The target was TusD, a sulfurtransferase complex subunit from Alteromonas.

Target sequence: MASYSILITSAPSTSDSAYQATEFCRELIQTNHTVDQIFFYQDGVYHANCLMTSPSDERNSYQAWTKLAEDFAVPLIVCATAAIRRGILSKQEAASLDESSYNLKAPFTDTGLGEFFTLLHQSDNLVQF

Starting minibinder sequence: DIEEIVEEIIFLLERGDEESFQKAYEIIKQVDQDDRYEILSKLAEELEDDEDAFASLLKLYDKIQ

Here is the predicted structure of the unmutated complex.
């Protein structure tokens, strides 16, 4: 048994990154490992945009993440500062900016970059996508 | 003193050159392992708006393993 922090810094526009990361996480959990966090930073925060759409015959990266969290309760954590810079706003952040629209919703949560390192300290491994 | 160490490393990383990074690495390398991750977390909090600094933070983490 080993524990993992997963770091996502590439955008969902790379065709396989969400698929690769979610399948990796499924294999870890199914082989009796744990995933301590999945942290989205830089362009990776676009994965959390609930408004991302895909043609019906293509993989939907947003749905891949939400399915993973639904199946295994893995934390999906977004760097708030990186998200805000890219127009990815929680309800709370939208309100603080006098915006009525938001696109960061459960199961994704947001926090500061410091939390990434705090949780990483507790992990045996770091894997980046 | 952890806060003084954090301030010194921020100053060095803000310079952005390799020589300053090596000084930052030498400083954190001499810190007790229990304190190193607290320092990294505080650096991340102070530098989170500077996405270019993240590569340096992750590099420091990797070198102190």
């Amino acid at each position: 048994m080993a524990s993992y922090s997963i770091l996502i810094t590439s955008a969902p526009s790379t065709s396989d990154s969400a698929y690769q990361a979610t399948e990796f996480c499924r294999e870890l959990i199914q082989t009796n490992h744990t995933v301590d966090q999945i942290f989205f930073y830089q362009d990776g925060v676009y994965h959390a945009n609930c408004l991302m759409t895909s043609p019906s015959d293509e993989r939907n990266s947003y749905q891949a993440w939400t399915k993973l969290a639904e199946d295994f309760a893995v934390p999906l954590i977004v760097c708030a500062t990186a998200a805000i810079r890219r127009g990815i706003l929680s309800k709370q952040e939208a309100a603080s900016l006098d915006e009525s629209s938001y696109n960061l919703k459960a199961p994704f949560t947001d926090t500061g970059l410091g939390e990434f390192f705090t949780l990483l300290h507790q992990s045996d491994n770091l894997v980046q996508f | 003193d952890i806060e003084e160490i954090v301030e010194e490393i921020i100053f060095l990383l803000e310079r952005g050159d390799e020589e300053s990074f090596q000084k930052a690495y030498e400083i954190i390398k001499q810190v007790d392992q229990d304190d190193r991750y607290e320092i990294l977390s505080k650096l991340a909090e102070e530098l989170e708006d500077d996405e270019d600094a993240f590569a340096s933070l992750l590099k420091l983490y990797d070198k102190i393993q």

All structures and binding effects described here were computed, not measured.

## Variant 1: E51Q

The predicted effect of E51Q was much weaker binding. In binder helix 4, E51 had packed against target Y41 and Q42 and formed salt bridges with target R85 and R86. The variant could not be placed reliably on the target. Glutamine is similar in size but uncharged, so the negative charge was probably what mattered.

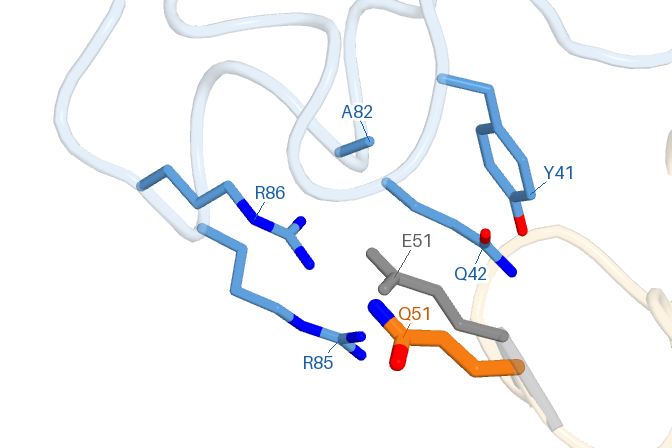
E51Q overlaid on the parent pose, with the old side chain gray, the new one orange, and target Y41, Q42, R85 and R86 blue. Each close-up shows one of several predicted models, with close polar atoms joined by dashes; some don't hold up in repeat predictions, and the text doesn't count them.

## Variant 2: E48R

The E48R swap seemed to hurt predicted binding badly. Binder loop residue E48 had hydrogen-bonded to target Y41, T81 and the L113 backbone. Arginine only grazed Y41 and L113, and the binder shifted, suggesting that a long, positive side chain did not fit here.

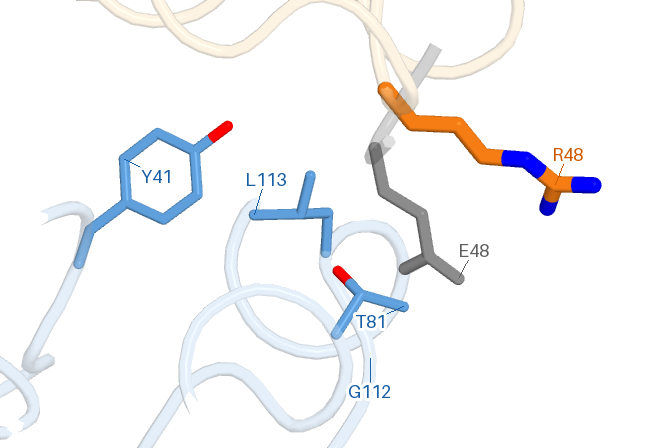
E48R beside target Y41, T81 and L113.

## Variant 3: Y61R

With Y61R in place, predicted binding was stronger than for the parent sequence, and the swap was kept. Both side chains lay against target F117 and L120 from helix 4, while binder L40 lost contact with F117. These contacts did not explain the gain.

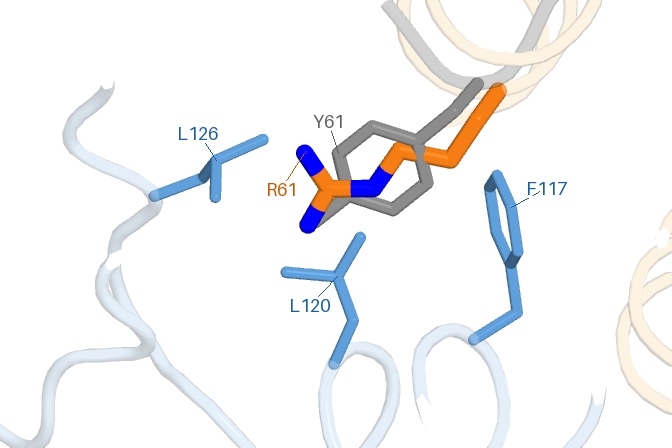
Y61R beside target F117, L120 and L126.

## Variant 4: R61W

The computed verdict on R61W was essentially unchanged binding, so R61 stayed. Tryptophan retained the packing against target F117 and L120 and also reached L126, but the extra hydrophobic contact brought no evident benefit.

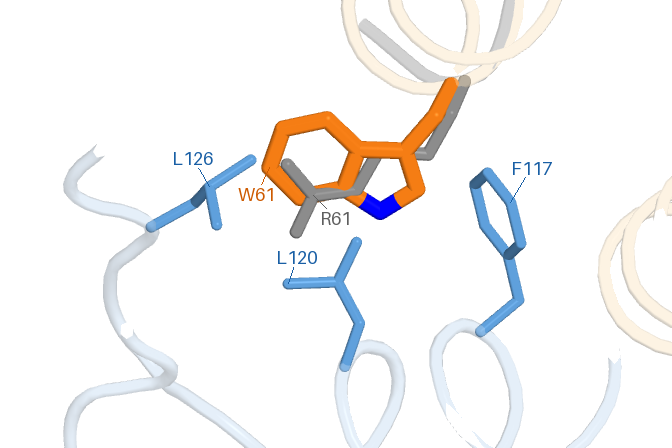
R61W beside target F117, L120 and L126.

## Variant 5: E45D and D49E

Together, E45D and D49E were predicted to help binding, and both entered the parent sequence. In binder helix 3, E45 had only brushed target G114, whereas the shorter D45 hydrogen-bonded to its backbone, as binder S41 now did too. Binder L40 regained target F117.

In the loop, E49 kept the main-chain hydrogen bond to target R85, lost the salt bridge to it, and added packing against target T81. Neither swap could be credited alone.

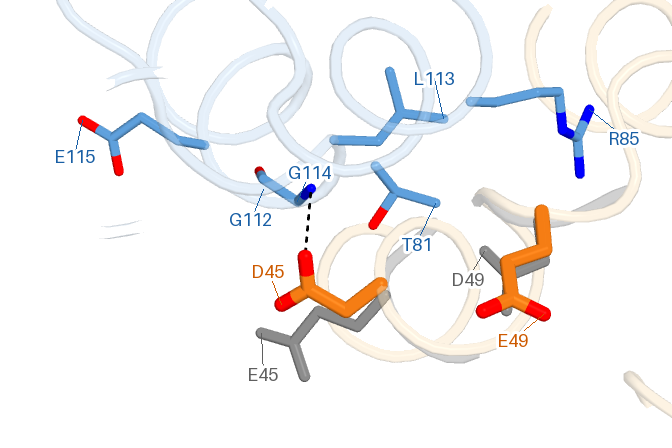
E45D and D49E near target T81, R85 and G114.

## Variant 6: Y37A and E48S

The predicted effect of Y37A with E48S was neither stronger nor weaker binding, and neither swap was kept. Alanine, like tyrosine, touched target H121. Serine lost the hydrogen bond to the target L113 backbone but preserved those to target Y41 and T81. At least in this pairing, a small polar residue appeared sufficient at position 48.

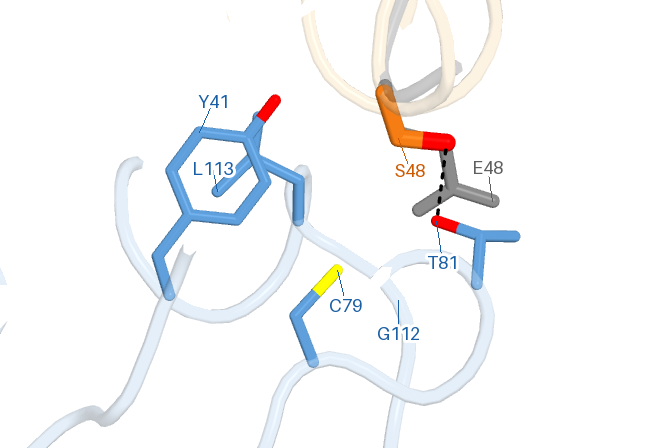
E48S among target Y41, C79, T81 and L113.

## Variant 7: Y37E

The Y37E swap seemed to do little to predicted binding and was dropped. Glutamate still rested against target H121 and added a hydrogen bond to target T118, while binder L40 lost target F117. The gain and loss may have offset each other.

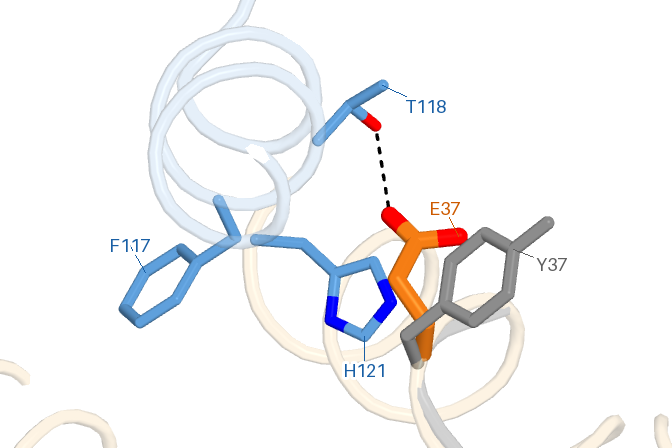
Y37E beside target F117, T118 and H121.

## Variant 8: D45M

With D45M in place, modelled binding was far weaker than for the parent sequence, which kept D45. The hydrogen bond to the target G114 backbone gave way to a glancing contact, and binder L40 lost target F117. A plausible reading was that this stretch of target backbone suited an acidic neighbor much better than a nonpolar one.

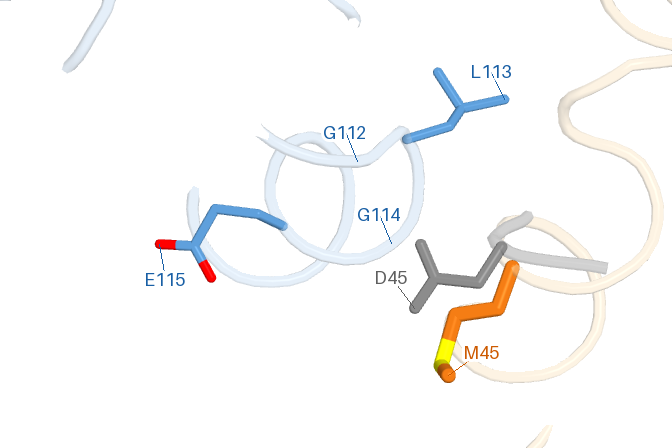
D45M beside target G112, L113, G114 and E115.

## Variant 9: E49D and L57K

The computed verdict on E49D with L57K was sharply reduced binding, and both were discarded. Binder E49 had contacted target T81 and R85, and binder L57 had lain against target F117. No reliable binding arrangement emerged for the variant.

Because earlier parent sequences had tolerated D49, suspicion fell on L57K, which would put a charge against a hydrophobic surface. That swap was not tested alone, however.

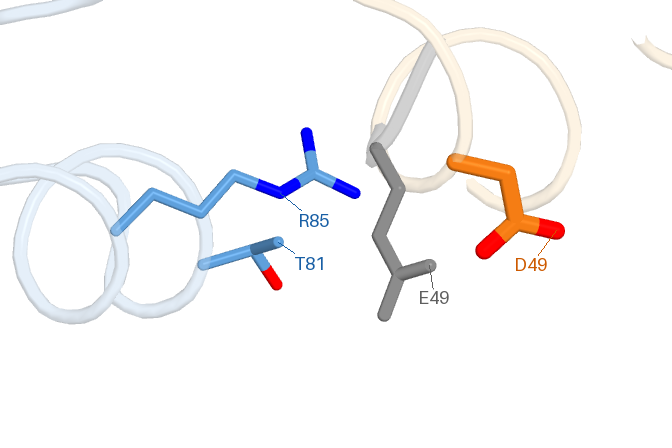
E49D with target T81 and R85.

## Variant 10: S41V

The S41V swap helped predicted binding and was carried forward. In binder helix 3, serine had hydrogen-bonded to target T118 and the G114 backbone. Valine gave up both bonds and packed against target G114 and F117, while binder Y37 gained packing against F117 and a hydrogen bond to its backbone. Covering this patch with a compact nonpolar group was apparently worth more than the serine's polar contacts.

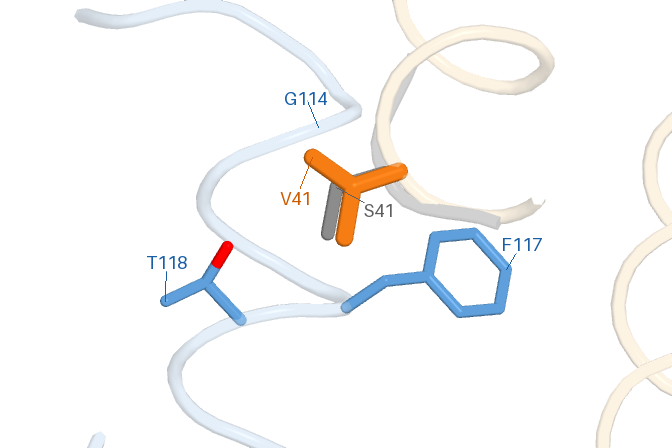
S41V beside target G114, F117 and T118.

## Variant 11: Y37M

The expected effect of Y37M was little change in binding, so Y37 remained. Methionine kept the contact with target H121 but lost both interactions with target F117. Binder R61 gained a hydrogen bond to the target L120 backbone, perhaps compensating.

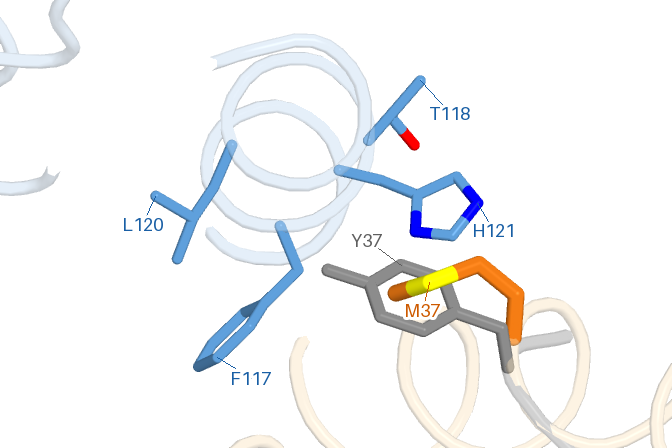
Y37M near target F117, L120 and H121.

## Variant 12: L58R

The L58R swap seemed to make no real difference to predicted binding and was not adopted. Like leucine, arginine packed against target F117, and it added a hydrogen bond to target Q128. Its aliphatic stem probably stood in for leucine while its charged tip reached a polar partner.

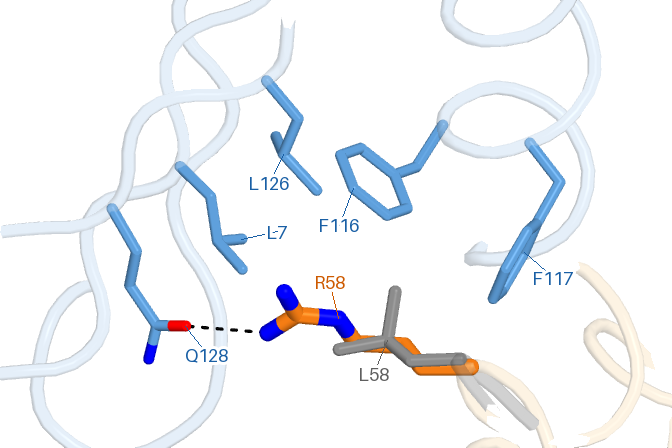
L58R near target F116, F117, L126 and Q128.

## Variant 13: D45E

With D45E in place, predicted binding was about the same as for the parent sequence, and D45 was retained. Glutamate lost the hydrogen bond to the target G114 backbone and only skimmed that residue. Loss of this bond alone was therefore unlikely to explain the D45M result, and the charge or polarity shared by the two acids seemed more important.

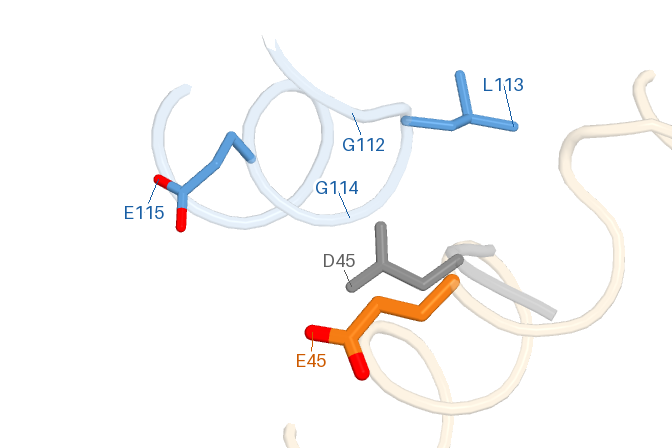
D45E beside target G112, L113, G114 and E115.

## Variant 14: R61W

The computed verdict on R61W, now in a parent sequence carrying V41, D45 and E49, was reduced binding, so R61 stayed. Arginine had packed only against target L120. Tryptophan added target F117, but binder Y37 lost its packing and hydrogen bond there. Y37 had lacked those contacts when this swap was first tried, which may explain why it had been neutral then.

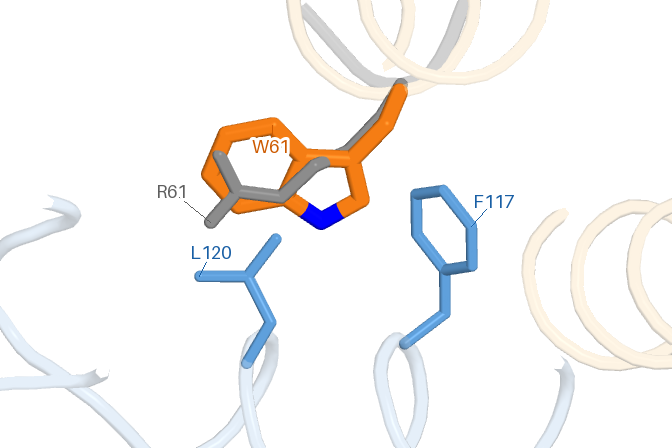
R61W beside target F117 and L120.

## Variant 15: Q65F

The Q65F swap hurt predicted binding and was rejected. At the binder's C terminus, glutamine had scarcely reached target H121, whereas phenylalanine packed against it. Binder Y37 exchanged target F117 for T118, and binder R61 gained a hydrogen bond to the target L120 backbone. The rearrangement may have been costly, although Y37M had lost the same F117 contacts without penalty.

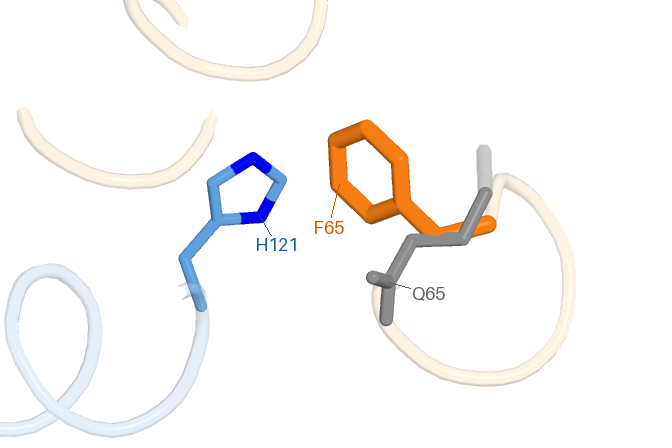
Q65F beside target H121.

## Variant 16: E49N

The modelled effect of E49N was neither a gain nor a loss in binding, and E49 was kept. Asparagine preserved both the packing against target T81 and the main-chain hydrogen bond to target R85, neither of which required a charge.

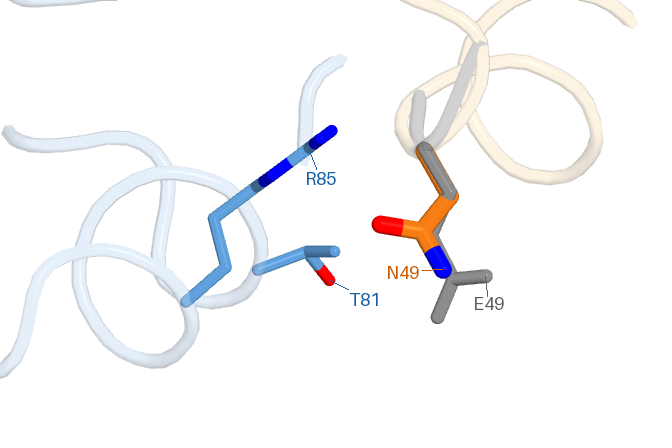
E49N beside target T81 and R85.

## What the predictions favored

The best design was variant 10, which carried S41V, E45D, D49E and Y61R and was predicted to bind far better than the starting sequence.

Final sequence: DIEEIVEEIIFLLERGDEESFQKAYEIIKQVDQDDRYEILVKLADELEEDEDAFASLLKLRDKIQ

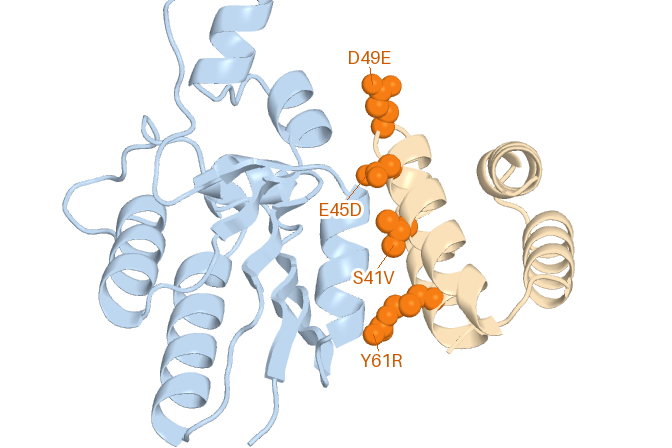
The final complex, with the target pale blue, the binder pale orange, and side chains that differ from the start as orange spheres.

The predictions favored nonpolar cover over target L113 and F117, supplied by binder L40, V41, A44, F54, L57 and L58. F54 also reached target L7, Y41 and F116, though it was never varied. Valine outperformed serine at binder position 41. Position 58 tolerated arginine, whereas lysine at 57 was suspect.

Around this core, the models favored a negative charge at binder position 51, facing target R85 and R86, and either acid at 45, near target G114. Binder position 48 accepted glutamate or, in a paired swap, serine, both hydrogen-bonding to target T81. Arginine was the most dependable choice at 61, while 37 and 49 were permissive. The swaps most clearly disfavored were E51Q, E48R and D45M, followed by the introduction of bulky aromatics at 61 and 65.